Shaping a nanobody against a WYL domain-containing protein

The surface that the binder covered was a stretch of beta strands, where leucines, valines and a tyrosine lay among arginines and a lysine. It belonged to a WYL domain-containing protein from Paenibacillaceae, and the binder was a nanobody. Every structure and outcome here was predicted computationally, and none was tested by experiment.

The target sequence: MQKYIGKDVQLIYVDRKGNVSIRNVRVLVTGDQRFLAYCYEAKAVRTFNRSGVVDIELVSSKPLHGSALSSYSNSV

The starting nanobody: EVQLQASGGGLVQAGGSLRLSCAASRSLFGILFVGWYRQAPGKQRELVASILLNGSAFYPDSVKGRFAISRDNAENTVYLQMNSLKPEDTAVYYCNTFDLDLEEFWGQGTQVTVSS

Predicted complex (target, then binder):
């Protein structure tokens, strides 16, 4: 999770009720069991359980030509 | 356990500036996150700025570089500088925090009214 700090990611997420959803978030802070992220759909910062993350992928902001410049942020 | 006092709202003409203050009841070193939200009548509350304990700031696109957030650890206060204000910025503004245990706390709102 720490490698995603400051980056936009897409989560496949399971909440405490067992509902599965796709979340587009900007990761702000990571802890041992939870993290804070800005949820673009909610326009709000929310806590997420790390155990609820089924999948996480870096979101590219544009189509990229060439592999070395493909990521939104490739150094942090 | 964290009490927040938001202040600095008021009436201002379009193009003007205001600085909002969010004073915390305890040291900002125990507060991981401070956020400013706004809610206009009939609209969903939305984040407009946030700042972390390490000083990192985040701004959603809606304010487009017109707002600046800062923290004053000596005063236990977080500021929101709002510039180039527009009538669509009219809203009740709220601050909130997450402490180091990720517990969320909200302050009461302060009204900002931008006249055309």
């Amino acid at each position: 999770m720490q490698k995603y700090i400051g980056k936009d990611v897409q989560l496949i997420y399971v909440d405490r009720k067992g509902n599965v959803s796709i979340r587009n978030v900007r990761v702000l802070v990571t802890g041992d069991q939870r993290f804070l992220a800005y949820c673009y759909e909610a326009k709000a910062v929310r806590t997420f359980n790390r155990s609820g993350v089924v999948d996480i992928e870096l979101v590219s902001s544009k189509p990229l030509h060439g592999s070395a410049l493909s990521s939104y942020s490739n150094s942090v | 356990e964290v009490q927040l006092q938001a202040s600095g709202g008021g009436l201002v003409q379009a193009g003007g500036s205001l600085r909002l203050s969010c004073a915390a009841s305890r040291s900002l070193f125990g507060i991981l996150f401070v956020g400013w939200y706004r809610q206009a009548p009939g609209k969903q509350r939305e984040l407009v700025a946030s700042i972390l304990l390490n000083g990192s700031a985040f701004y959603p696109d809606s304010v487009k570089g017109r707002f600046a957030i800062s923290r004053d650890n000596a005063e236990n206060t977080v500021y929101l500088q709002m510039n180039s204000l527009k009538p669509e910025d009219t809203a009740v503004y709220y601050c909130n925090t997450f402490d180091l245990d990720l517990e969320e706390f909200w302050g009461q709102g302060t009204q900002v009214t931008v006249s055309s």

Residues are numbered sequentially along each chain, without an antibody numbering scheme. The nanobody used all three CDR loops and its framework, where Tyr37 and Leu47 hydrogen-bonded to the backbone of target Val45 and Lys43, respectively. Each candidate added mutations to the reference, the best design so far.

The first candidate was Leu32Ile + Phe98Trp. Leu32 in CDR1 had rested on target Val29, and Phe98 in CDR3 on target Leu36, Val45 and Thr47. Predicted affinity fell. Ile32 only grazed Val29, and Trp98 lost Val45, suggesting that shape mattered here as well as hydrophobicity.

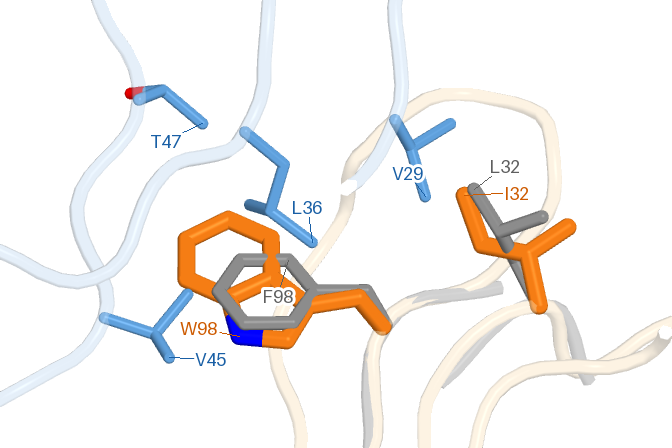
Leu32Ile and Phe98Trp by target Val29, Leu36, Val45 and Thr47, with old side chains gray, new ones orange and target residues blue. Here and below, any dashes link polar atoms that lie close in one sampled model; the text counts only contacts that most of the models share.

Next came Phe58Trp + Leu102Thr. Phe58 in CDR2 had lain against target Arg26 and Tyr38, and Leu102 in CDR3 against target Arg34 and Leu36. This candidate was inferior by the score. Trp58 kept both partners, and Thr102 touched Leu36 and hydrogen-bonded to Arg34. However, binder Phe33, Pro60 and Phe98 each lost a contact, which may have outweighed the new bond.

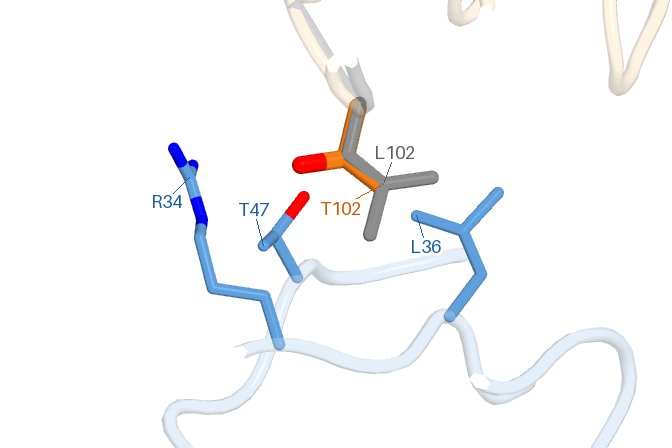
Leu102Thr beside target Arg34, Leu36 and Thr47.

Phe33Met + Phe98Ala replaced two rings that shared target Leu36 and Val45, with Phe33 in CDR1 also reaching target Leu28. By the model, binding became far less likely. Met33 lost Leu36, Ala98 scarcely reached the surface, and binder Asp101 and Leu102 let go of target Arg34. The hydrophobic center was probably left underfilled.

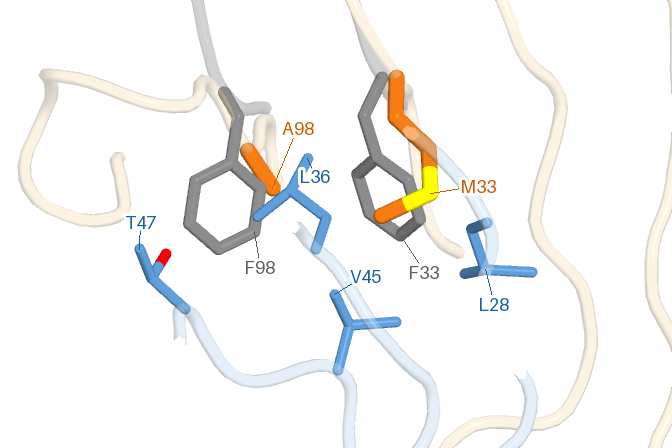
Phe33Met and Phe98Ala over target Leu28, Leu36, Val45 and Thr47.

Phe33Leu + Leu102Pro changed two residues that met on target Leu36. Predicted affinity fell sharply, and the model could not place the binder reliably. Proline restricts the backbone and might have distorted CDR3, but there were no dependable contacts to test that idea.

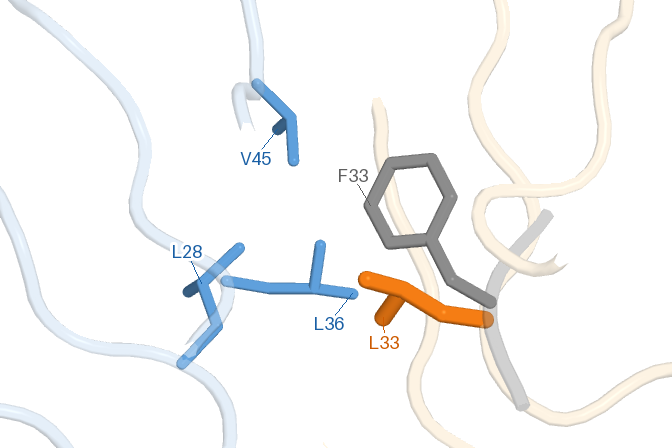
Phe33Leu, laid onto the reference pose, near target Leu28, Leu36 and Val45.

In CDR2, Leu52Pro + Phe58Ser altered the leucine on target Val29 and the ring on target Arg26 and Tyr38. The score marked this candidate inferior. The binder shifted, Pro52 made no lasting contact, and Ser58 met target Tyr72 instead. Losing both hydrophobic side chains plausibly loosened this edge.

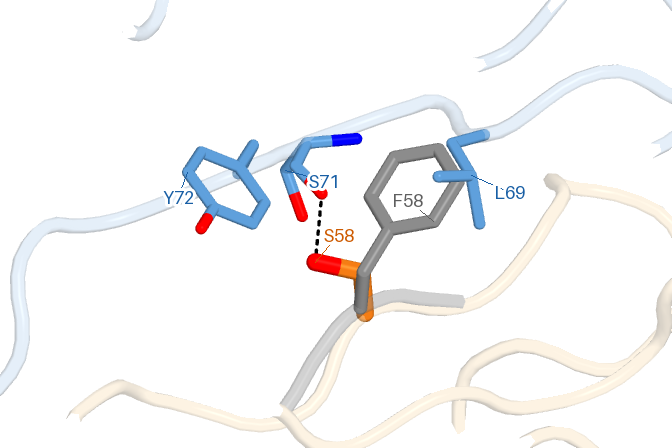
Phe58Ser near target Leu69, Ser71 and Tyr72.

Phe58Trp + Leu102Arg again changed the ring on target Arg26 and Tyr38, along with the leucine on target Arg34 and Leu36. The model judged it much less likely to bind and gave no trustworthy pose. Since Trp58 had docked before, suspicion fell on Arg102, whose positive charge would have sat beside target Arg34.

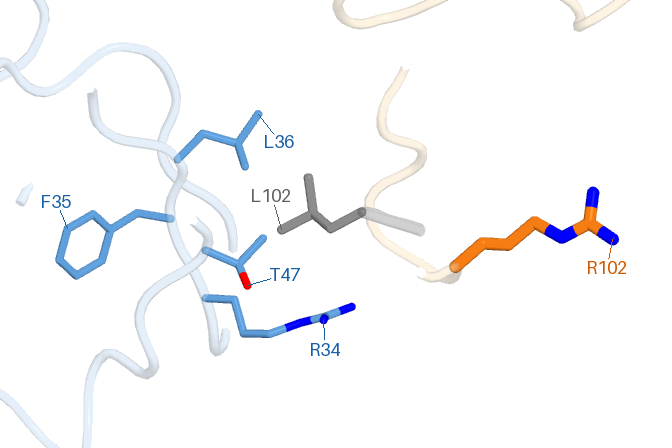
Leu102Arg, laid onto the reference pose, near target Arg34, Phe35, Leu36 and Thr47.

Asp101Leu + Leu102Asn changed neighbors in CDR3. Asp101 had bonded through its backbone to target Arg34, the arginine that Leu102 leaned on. Predicted affinity went down. The backbone bond survived in Leu101, but Asn102 left target Arg34 and Leu36 for Thr47, and binder Leu52 came off target Val29. A polar amide was probably poor cover for that patch.

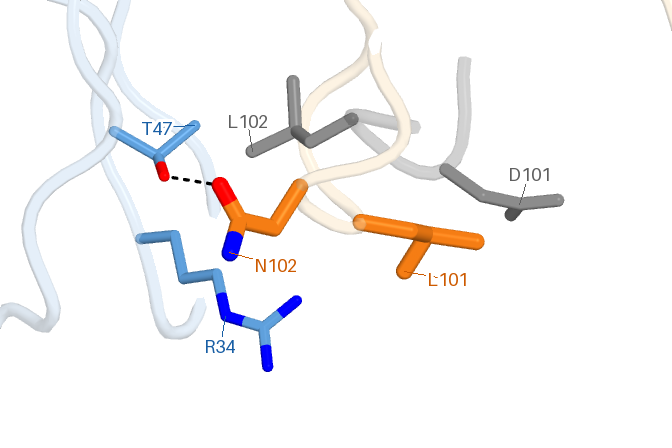
Asp101Leu and Leu102Asn with target Arg34 and Thr47.

The same two partners of target Arg34 were changed in Asp101Pro + Leu102Phe. The result was inferior by the score. Phe102 spread across target Val29, Gly31, Arg34 and Leu36, but Pro101 lost the hydrogen bond, and binder Leu32 slipped off target Val29. Proline has no backbone NH and stiffens a loop, so it may have masked any benefit from the ring.

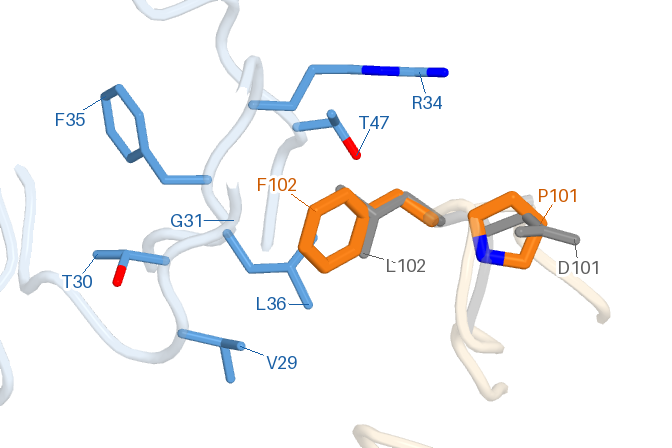
Asp101Pro and Leu102Phe by target Val29, Gly31, Arg34 and Leu36.

Leu52Phe + Leu102Val exchanged one leucine on target Val29 and another on target Arg34 and Leu36. There was a large fall in predicted affinity. The pose moved, and although Phe52 added target Leu28, Val102 lost Leu36 and merely brushed Arg34. Valine seemed too short, though the new ring may also have displaced the binder.

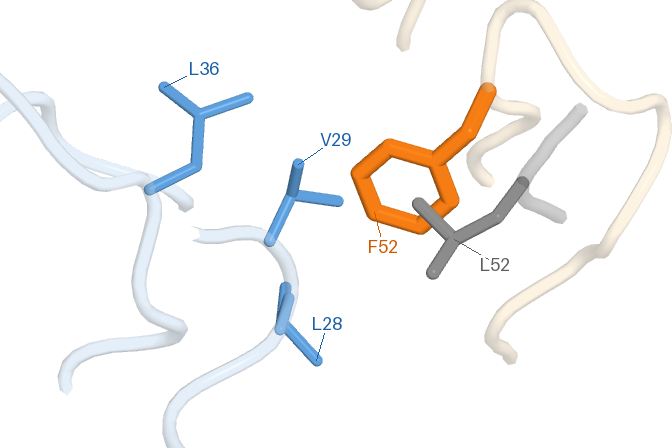
Leu52Phe against target Leu28, Val29 and Leu36.

Ala57Thr + Leu102Phe paired a CDR2 residue that had no regular target contact with the leucine on target Arg34 and Leu36. Predicted affinity rose, and this became the reference. Thr57 stayed clear of the target, while Phe102 covered target Val29, Gly31, Arg34, Phe35 and Leu36, although binder Phe98 lost target Thr47. The broad ring, now with Asp101 intact, was the likelier cause, but Thr57 could have helped indirectly.

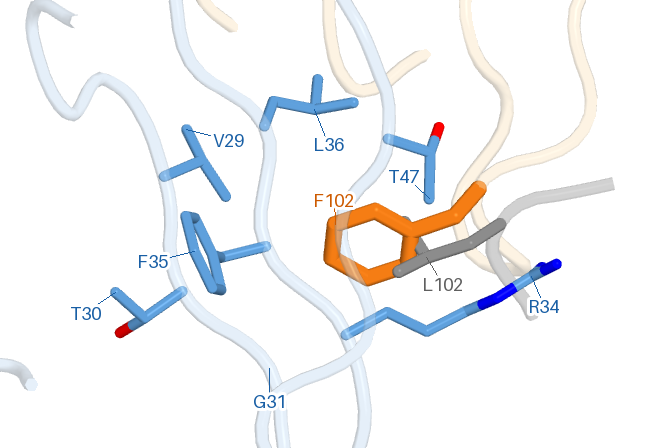
Leu102Phe among target Val29, Gly31, Arg34, Phe35 and Leu36.

On that background, Phe58Ser + Phe98Leu removed the rings lying on target Arg26 and Tyr38 and on target Leu36 and Val45. The model rated binding less likely. The binder shifted toward target Tyr72 and Asn74, gaining hydrogen bonds there. Leu98 held only Leu36, and the salt bridge from binder Glu103 to target Arg34 broke. Peripheral bonds apparently could not repay the central losses.

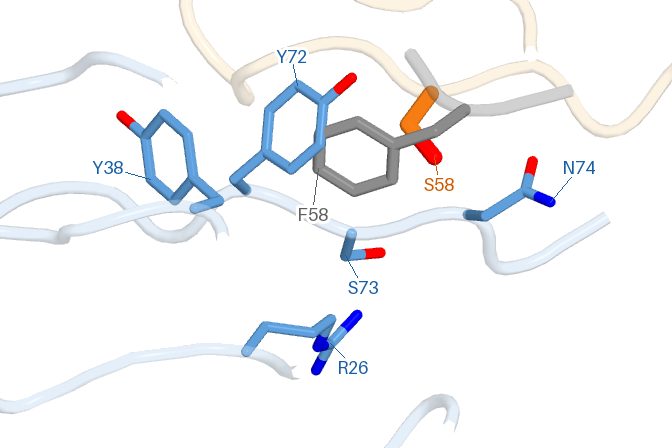
Phe58Ser with target Arg26, Tyr38, Tyr72, Ser73 and Asn74.

Phe98Asn + Phe102Leu replaced the ring on target Leu36 and Val45 and the ring spanning target Val29 to Leu36. It was far inferior by the score, with no dependable pose. Leu102 had docked in the starting design, so a polar Asn98 facing hydrophobic residues was the stronger suspect.

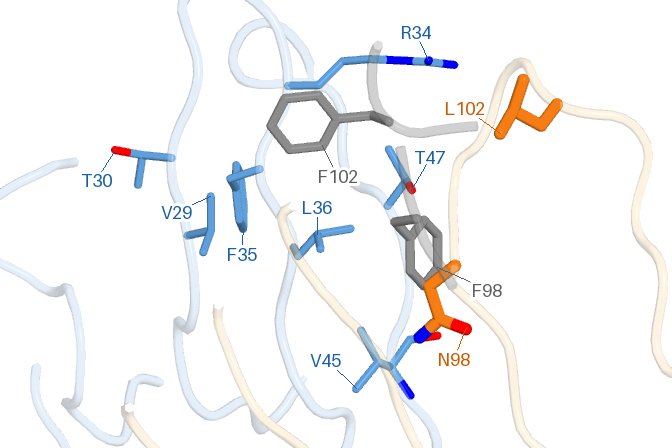
Phe98Asn and Phe102Leu, laid onto the reference pose, near target Val29, Arg34, Leu36 and Val45.

Phe33Leu + Phe98Asp changed both rings over target Leu36 and Val45. Predicted affinity dropped steeply, and the binder's position was again uncertain. Burying a carboxylate against those side chains would be costly, though this pair could not separate that effect from the one of Leu33.

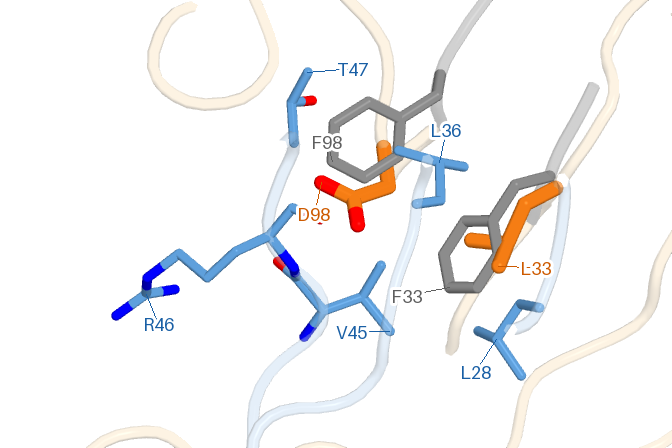
Phe33Leu and Phe98Asp, laid onto the reference pose, by target Leu28, Leu36, Val45 and Thr47.

Leu32Tyr + Glu103Val altered the leucine on target Val29 and the glutamate paired with target Arg34. By the model, this candidate was less likely to bind. Tyr32 still touched Val29, but Val103 held nothing. The lost charge pair was a plausible cause, despite a new one between binder Glu46 and target Lys43.

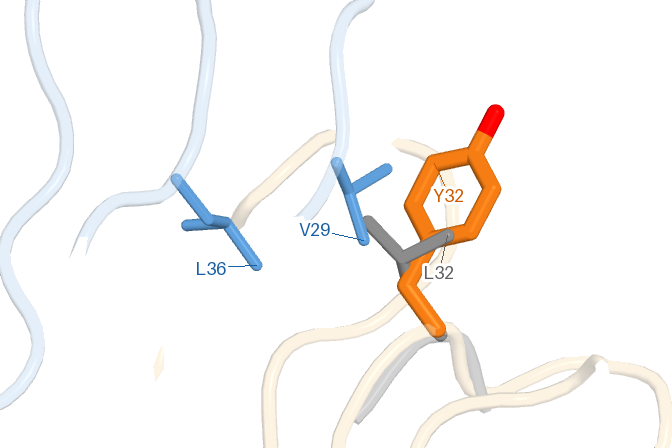
Leu32Tyr beside target Val29 and Leu36.

Then came Phe33Leu + Phe58Leu. Phe33 had covered target Leu28, Leu36 and Val45, and Phe58 target Arg26 and Tyr38. The candidate proved superior by the score and became the reference. In a shifted pose, Leu33 kept Leu36 and Val45 while Leu58 took over Leu28. The smaller side chains may have let the binder settle differently, though the contacts alone did not explain the gain. Leu33's earlier setbacks thus probably owed much to the accompanying mutations.

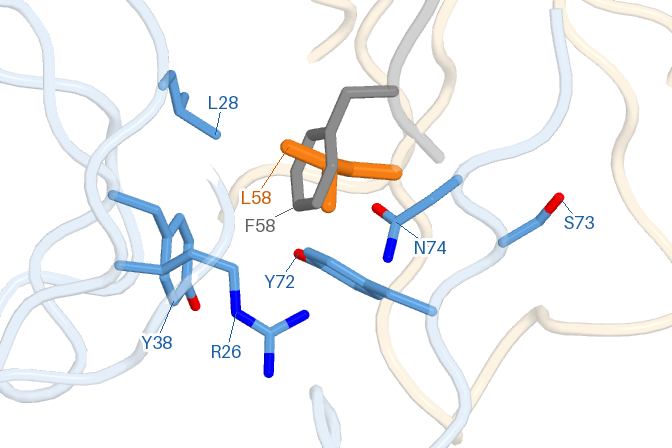
Phe58Leu near target Arg26, Leu28, Tyr38 and Tyr72.

Leu33Trp + Tyr59Val changed the leucine on target Leu36 and Val45 and a CDR2 tyrosine with no consistent target contact. Predicted affinity declined. Trp33 kept both partners, and Val59 skimmed target Tyr72, Ser73 and Asn74. Binder Phe102 lost target Val29 and a backbone hydrogen bond to target Thr47, perhaps because the bulky indole crowded it.

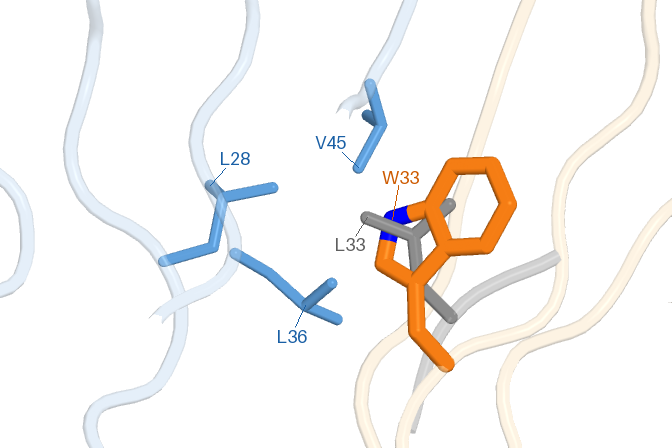
Leu33Trp over target Leu28, Leu36 and Val45.

The best design overall therefore carried Phe33Leu + Ala57Thr + Phe58Leu + Leu102Phe. It was far superior to the start by the score, and its interface was predicted with confidence.

Its sequence: EVQLQASGGGLVQAGGSLRLSCAASRSLFGILLVGWYRQAPGKQRELVASILLNGSTLYPDSVKGRFAISRDNAENTVYLQMNSLKPEDTAVYYCNTFDLDFEEFWGQGTQVTVSS

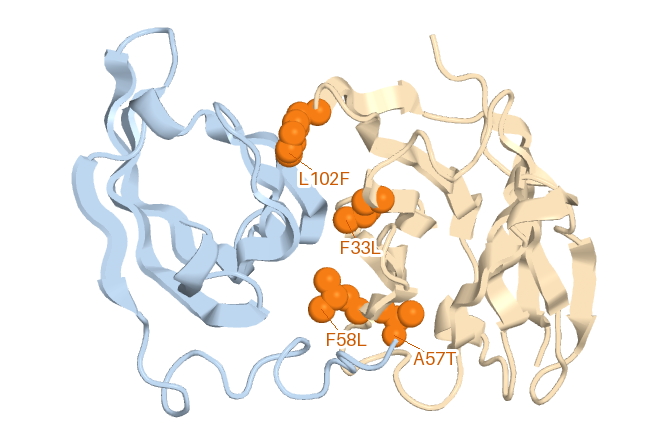
The final complex, with the target pale blue, the binder pale orange and the mutated side chains as orange spheres.

For this target, the predictions favored hydrophobic cover centered on its Leu36, Val45 and Val29. On the binder, that meant phenylalanine at 98 and 102, leucine at 32 and 52, and leucines together at 33 and 58, the latter on target Leu28. Polar contacts framed this center. Target Arg34 met the backbone of binder Asp101 and the charge of Glu103, while framework Tyr37, Gln44, Glu46 and Leu47 held the target from Glu41 to Val45.

The predictions disfavored small or polar residues at binder position 98, short, polar or positive ones at 102, prolines in the contacting loops, and loss of the acid at 103. Tryptophan appeared in no improved design. Because mutations always came in pairs, these preferences remained inferences, and a residue's modelled value could depend on its partner.